# A minibinder against anaphase-promoting complex subunit 10

The target is anaphase-promoting complex subunit 10 from Chytriomycetaceae.

Target sequence: MAAKDGDDCEGLRNVSAIGAWSVSSHKLSGGFGAESLWDGNLDTFWQSDGPQPHLINIQFMRKTDLHLMRIYFDYRQDESYCPSKISIRAGSTPQDVQELHLLELEEPIGWISVDLRDETTGHALHAHLVQVAILANHQNGKDTHVRQIQLYAPLKNSVLEEIPFSTAEFLMYVHPFRFLFLLSLVD

Starting binder: GPHYNYDPEQLKRNLIKYAKKIVKLTAKLEELLKKKGATEKAIKKQQIKILEKVVTYQELMEIYMAIQ

Backbone model:
């Protein structure tokens, strides 16, 4: 499957940040852990150091409607660390996940989009847990790199769909965030 | 029941990160309002970007408070 640039996330909300991210293993020196999967930096990556299959779990405190997953790969840089076969699963716990997609990747470079909607109804996936399992790497590599995963939800918040604010009202609504930002600099 | 694996220190960092995004996007809206020819469509598009971040900040705050 060739990598593709994603205008397919237009009109969706990135909900990656509200998930709890964990991985089955990671290289012990700093910078190779789960946070590299969603930090917005394509030059960083999670690197495994345990047995296959390598697992990424994204857990939500409440069941979350999910429309799309995007995963970034760079076979040119990652070579034997680049995944070649992945399973995307969903459920309530790691013990009750069910496979939604099984993907075979041919030297992927760039973003790969995965539609999480039910193929029959078109409804968003409604889940507590999304699991990405790395089943195999290119060149029979043992450990894996994944540089970024993004999860997108439908834009269903009524405030986001209809903005009844005048511009002056809107600015008064968002003005307090300046104080929150300044407090972070004091610490 | 759902067993959450949230890191409180990471949640704090994300709250700060989203507050910074909101401030930055709000400054862009203020600049847009100063320009001649800014359309209502462009202003609304920028407002939606800001509100998306505000909603995420509120969700992060709810999570942070829930795990205390």
């Amino acid at each position: 499957m060739a990598a593709k640039d994603g205008d397919d996330c237009e009109g969706l909300r990135n909900v990656s940040a509200i998930g709890a991210w964990s991985v089955s293993s990671h290289k012990l020196s700093g910078g190779f852990g789960a946070e590299s999967l969603w930090d917005g930096n394509l030059d960083t990556f999670w690197q495994s150091d345990g047995p296959q299959p390598h697992l990424i779990n994204i857990q939500f405190m409440r069941k979350t409607d999910l429309h799309l997953m995007r995963i970034y790969f760079d076979y040119r840089q990652d070579e034997s660390y680049c995944p070649s076969k992945i399973s995307i699963r969903a459920g309530s716990t790691p013990q009750d996940v069910q496979e939604l997609h099984l993907l075979e990747l041919e030297e992927p470079i760039g973003w790969i989009s995965v539609d999480l909607r039910d193929e029959t109804t078109g409804h968003a996936l409604h889940a507590h847990l999304v699991q990405v399992a790395i089943l195999a790497n290119h060149q029979n590599g043992k450990d894996t790199h994944v540089r970024q995963i993004q999860l997108y939800a439908p834009l269903k918040n009524s405030v986001l769909e209809e903005i009844p604010f005048s511009t002056a009202e809107f600015l008064m609504y968002v003005h307090p965030f300046r104080f929150l930002f300044l407090l972070s600099l004091v610490d | 029941g759902p067993h959450y694996n949230y890191d409180p220190e990471q949640l704090k960092r994300n709250l700060i990160k989203y507050a910074k995004k909101i401030v930055k996007l709000t400054a862009k809206l203020e600049e847009l309002l100063k320009k001649k020819g800014a359309t209502e469509k462009a202003i609304k598009k920028q407002q939606i970007k800001i509100l998306e971040k505000v909603v995420t900040y509120q969700e992060l705050m709810e999570i942070y408070m829930a795990i205390q």

All structures here are computed, and every gain or loss reflects a prediction rather than a measured affinity.

## The binder's two helices

The first design swaps Ile16Met, Lys44Leu and Ile50Leu in the binder, with no predicted change, so the starting sequence remains the baseline. Leu50 rests against target Phe170 and Val174 as isoleucine does, suggesting that either side chain suits this nonpolar surface. Met16 reaches target Ser184, while Leu44 has no lasting contact.

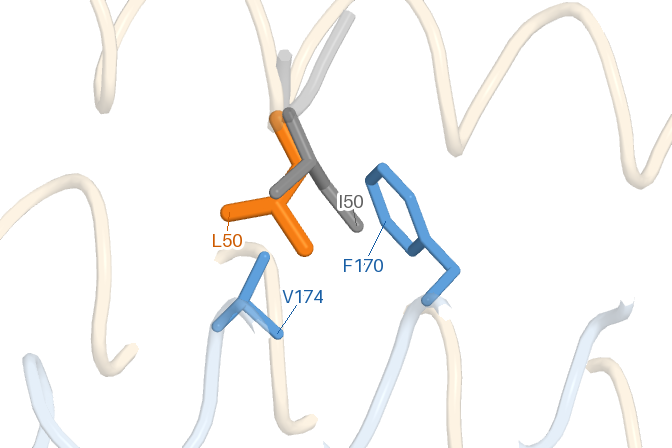
Ile50Leu beside target Phe170 and Val174, with the old side chain gray, the new one orange and target residues blue. The close-ups each come from a single predicted structure, whose polar contacts are dashed; the description keeps to bonds found in a majority of the models.

Thr56Val alone also leaves the prediction level and is not retained. In the second helix, threonine hydrogen-bonds to target Arg13, whereas the similarly shaped valine simply lies against it. The hydroxyl appears dispensable.

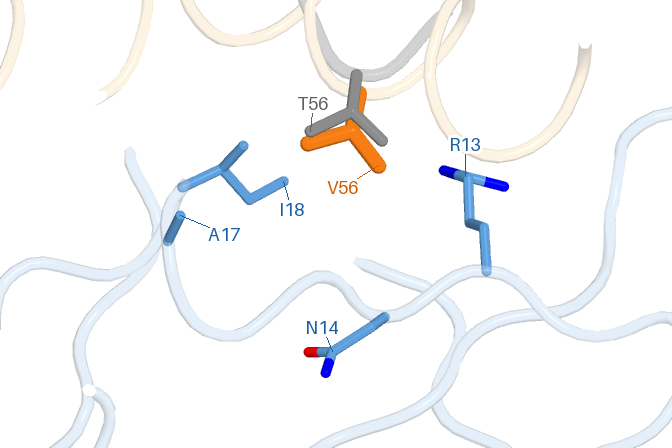
Thr56Val with target Arg13, Asn14, Ala17 and Ile18.

Pairing Lys44Trp with Glu59Phe brings a large predicted loss, and both are dropped. The complex cannot be modelled reliably, so the new contacts are unknown. In the baseline, Lys44 only grazes target Ile163, while Glu59 lies against target Ile18 and forms a salt bridge with target Arg13. Losing that charge pair is a plausible cause, though the bulky tryptophan may contribute.

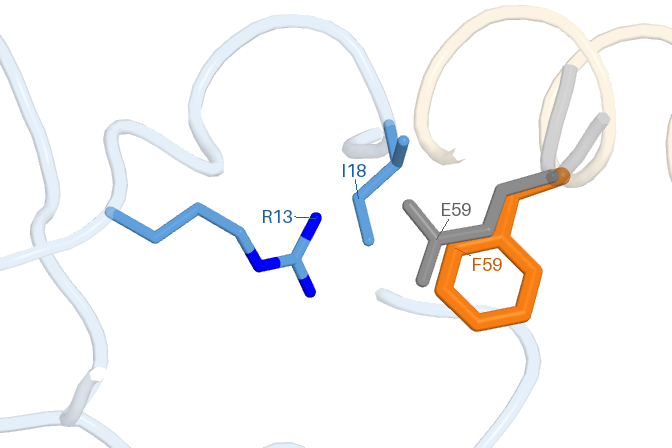
Glu59Phe with target Arg13 and Ile18.

## Contacts with the target's nonpolar side chains

Asn14Asp, Val23Ser and Ile63Ala together produce a large predicted loss and are discarded. Asp14 still meets target Trp38, but now brings a charge to its ring. Ser23 keeps valine's contact with target Arg178 and loses target Phe177, while Ala63 leaves target Ile18 and scarcely reaches Met61. This design cannot apportion the loss among them.

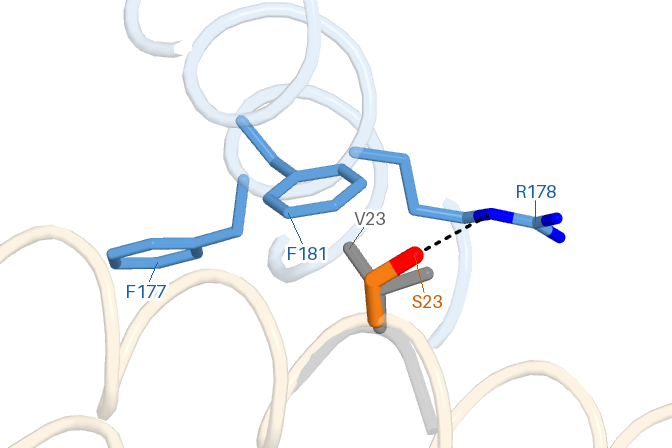
Val23Ser with target Phe177, Arg178 and Phe181.

With Leu51Met and Leu60Phe, the predicted loss is again large, and the baseline stands. Leu51 sits among target Val159, Leu160, Ile163, Phe170 and Tyr173; methionine loses Val159 and Leu160, perhaps because an unbranched chain fills the space less well. Phe60 adds target Ala17 to its Ile18 contact, but the hydrogen bond from binder Thr56 to target Arg13 disappears. Either swap could be responsible.

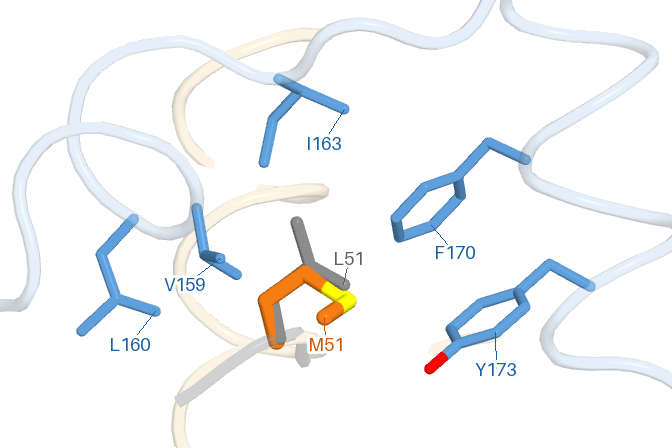
Leu51Met among target Val159, Leu160, Ile163, Phe170 and Tyr173.

Pro2Ser with Ile63Ala makes no predicted difference and is set aside. Neither residue at position 2 holds a contact, and Ala63 again withdraws from target Ile18. The binder's N-terminal loop rearranges its contacts: Tyr6 loses its hydrogen bonds to the backbone of target Ile18 and Met61, while Tyr4 gains one to Ile18. Alanine is tolerated here, which points toward Asn14Asp or Val23Ser in the earlier loss, unless the loop is compensating.

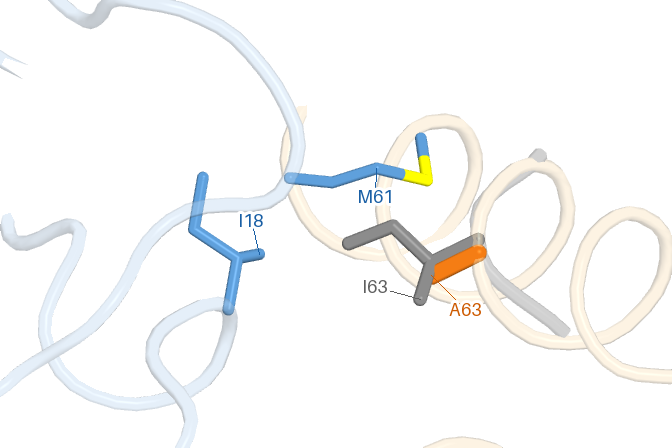
Ile63Ala beside target Ile18 and Met61.

The combination of Ile22Met, Thr26Asp and Glu59Tyr gives a large predicted loss and goes no further. Met22 loses target Phe177, and Asp26 trades contact with target Val174 for a salt bridge to Arg178. Tyr59 still touches target Ile18 but cannot pair with Arg13. Both designs with an aromatic residue at 59 thus fare badly, although neither isolates that swap.

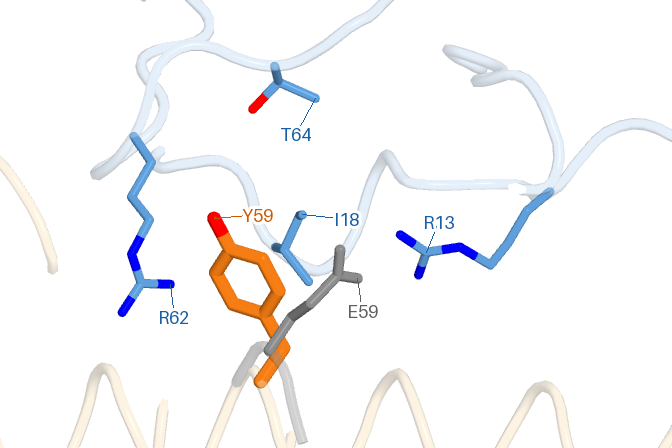
Glu59Tyr with target Arg13, Ile18, Arg62 and Thr64.

## Near the target's N-terminal region

Lys53Tyr yields a predicted gain and enters the baseline. Neither side chain has a persistent target contact, and the only addition is binder Tyr6 meeting target Ile18. The contacts do not readily explain the gain.

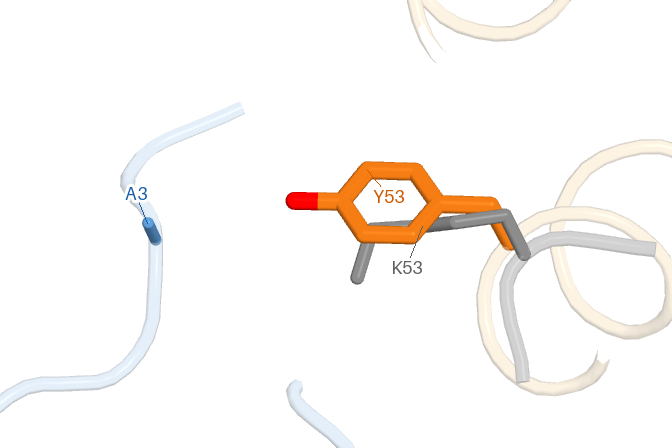
Lys53Tyr with target Ala3.

Against this new baseline, Asn14Ser is predicted to be neutral and is left out. The shorter serine only brushes target Trp38, while binder Gln10 picks up target Glu35. Close packing from this first-helix position seems unnecessary.

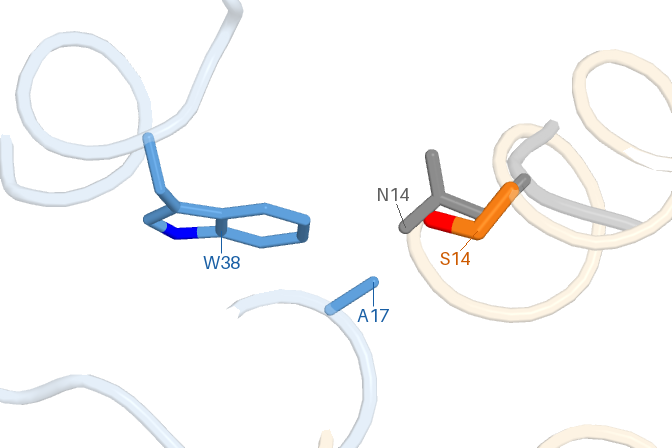
Asn14Ser near target Ala17 and Trp38.

Lys49Arg with Thr56Val gives a predicted gain, and both are carried forward. Lys49 has no stable partner, whereas arginine forms a salt bridge with target Asp5. Val56 again replaces a hydrogen bond to target Arg13 with packing, and binder Glu52 gains a hydrogen bond to the backbone of target Gly11. Since Thr56Val alone was neutral, arginine is the likelier contributor, but that comparison used an earlier baseline.

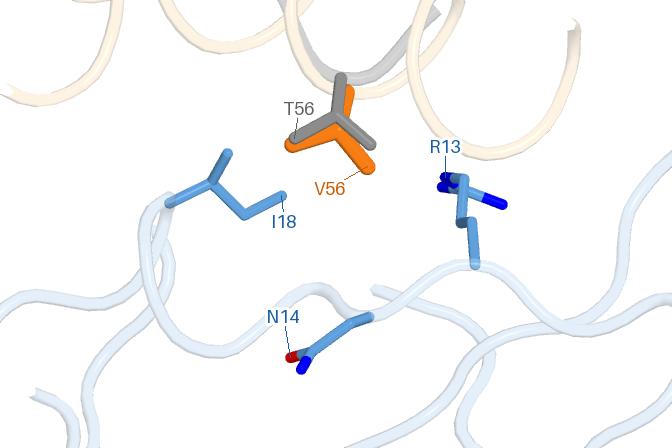
Thr56Val with target Arg13, Asn14 and Ile18.

## The second helix along target Tyr173, Phe177 and Arg62

Leu33Glu, Gln58Ser and Ile63Leu amount to no predicted change, and none is adopted. Glu33 still touches target Thr167, and Leu63 preserves the nonpolar contacts with target Ile18 and Met61. Ser58, presumably too short, loses glutamine's hydrogen bond to target Tyr173 without evident net cost.

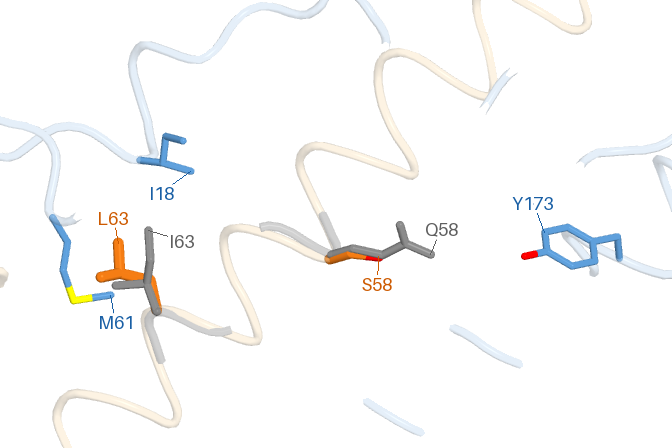
Ile63Leu and Gln58Ser with target Ile18, Met61 and Tyr173.

The prediction holds steady with Tyr57His, so tyrosine stays. The smaller ring keeps target Phe177 but gives up Leu180, a contact that seems to add little.

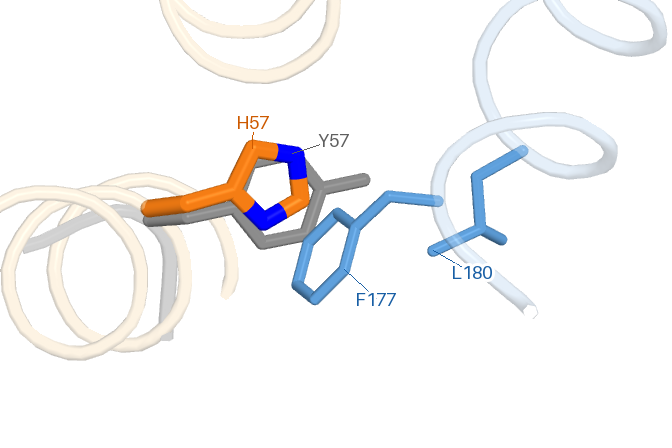
Tyr57His beside target Phe177 and Leu180.

Glu62Asp likewise brings neither predicted gain nor loss and is not kept. Aspartate has the same charge but a shorter reach, and the salt bridge to target Arg62 vanishes. A modelled charge pair can evidently be expendable.

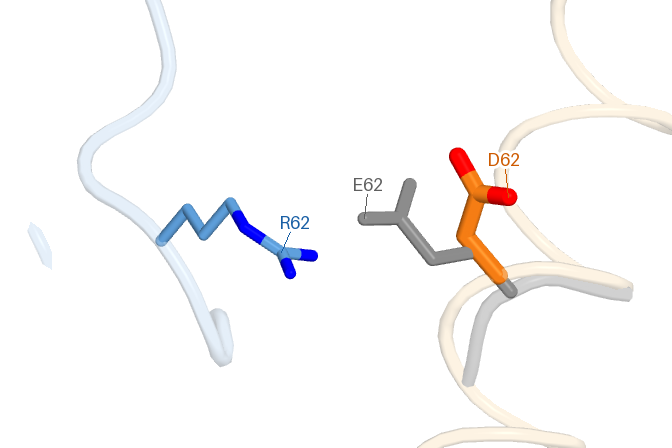
Glu62Asp near target Arg62.

Gln58Lys matches the baseline in prediction and does not replace it. Lysine, another long hydrogen-bond donor, preserves the bond to target Tyr173. Together with the serine design, this suggests a permissive position.

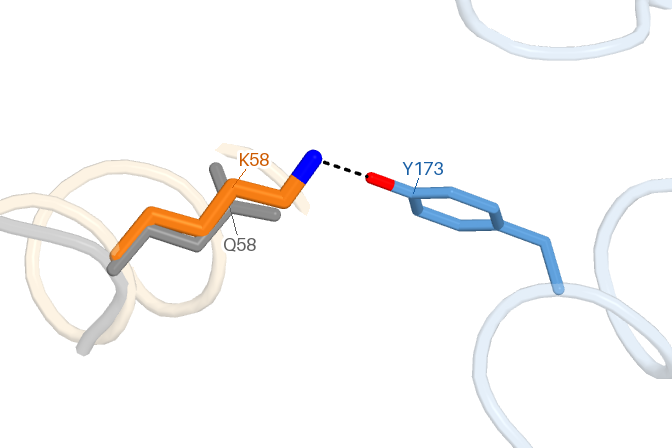
Gln58Lys beside target Tyr173.

## The binder's N-terminal loop and the strand at target Leu12

Tyr4Met has no appreciable predicted effect, and the baseline keeps tyrosine. Methionine still lies against target Gln59 and Phe60, but loses both the packing on target Met61 and the hydrogen bond to its backbone. The loop apparently tolerates this lighter contact.

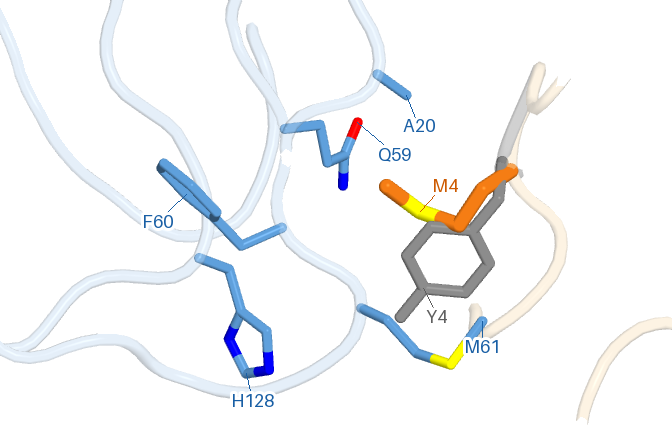
Tyr4Met with target Ala20, Gln59, Phe60, Met61 and His128.

Combining Asn14Ser, Leu33Tyr and Glu52Lys produces a predicted gain, and all three join the baseline. Ser14, like asparagine in the preceding baseline, only skims target Ala17 and Trp38. The larger Tyr33 keeps target Thr167 and extends to Leu171. Lys52 loses target Gly11 and Leu155 but retains packing on Leu12 and Arg13 and the hydrogen bond to Leu12's backbone; its charge may suit the target's acidic N-terminal stretch. The earlier neutral result for Asn14Ser points toward the other swaps without separating them.

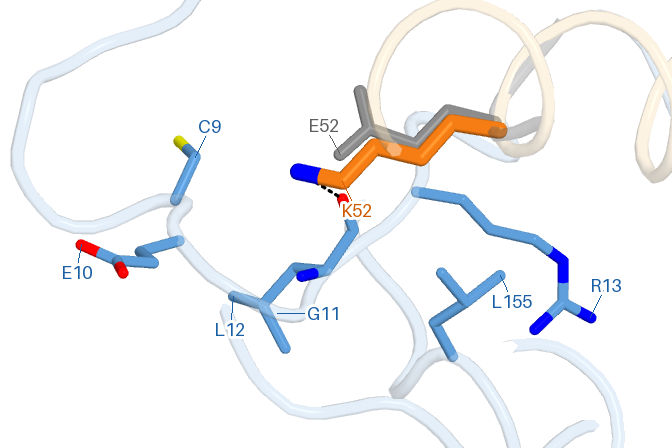
Glu52Lys with target Cys9, Glu10, Gly11, Leu12, Arg13 and Leu155.

His3Leu, Lys52Ser and Val56Trp lead to a large predicted loss and are rejected. No dependable model of the complex emerges. In the baseline, His3 touches target Met61, Lys52 engages target Leu12 and Arg13, and Val56 lies against that same arginine. Tryptophan may crowd a site that accepts threonine or valine, and serine may be too short to reach the strand, but their effects are not separated.

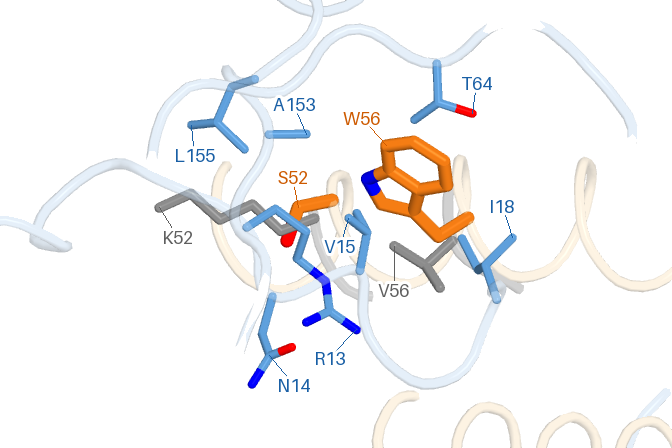
Lys52Ser and Val56Trp with target Arg13, Asn14, Val15, Ile18 and Leu155.

## The interface as a whole

The best design carries Asn14Ser, Leu33Tyr, Lys49Arg, Glu52Lys, Lys53Tyr and Thr56Val. It shows a large predicted gain over the start, and its interface is modelled with confidence.

Final binder: GPHYNYDPEQLKRSLIKYAKKIVKLTAKLEELYKKKGATEKAIKKQQIRILKYVVVYQELMEIYMAIQ

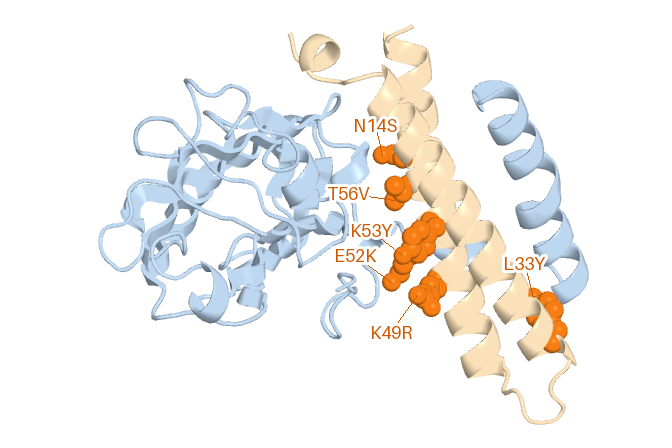
The final complex, with the target pale blue, the binder pale orange and side chains that differ from the start as orange spheres.

The predictions favor a binder that covers two nonpolar regions of this target. Around target Phe170, binder Leu29, Ile50 and Leu51 supply branched aliphatic side chains, with Tyr33 alongside at target Thr167 and Leu171. Around target Ile18 and Met61, binder Leu60, Ile63 and Ala66 provide packing, while Tyr6 hydrogen-bonds to the target backbone. Near target Arg13, the favored arrangement is glutamate at binder position 59, a compact side chain at 56 and lysine at 52. Tyrosine at 53 and arginine at 49 accompany gains, although neither holds a steady contact in the final model. Positions 4, 57, 58, 62 and 63 tolerate the substitutions tried, as does 14 with serine.

The predictions argue against aromatic residues at 56 or 59, against replacing Leu51 and Leu60 together, and against swaps at 22 or 23 that give up target Phe177, though that contact also fades in designs with no loss. Each of these cautions rests on combined swaps, so it is less certain for any single residue.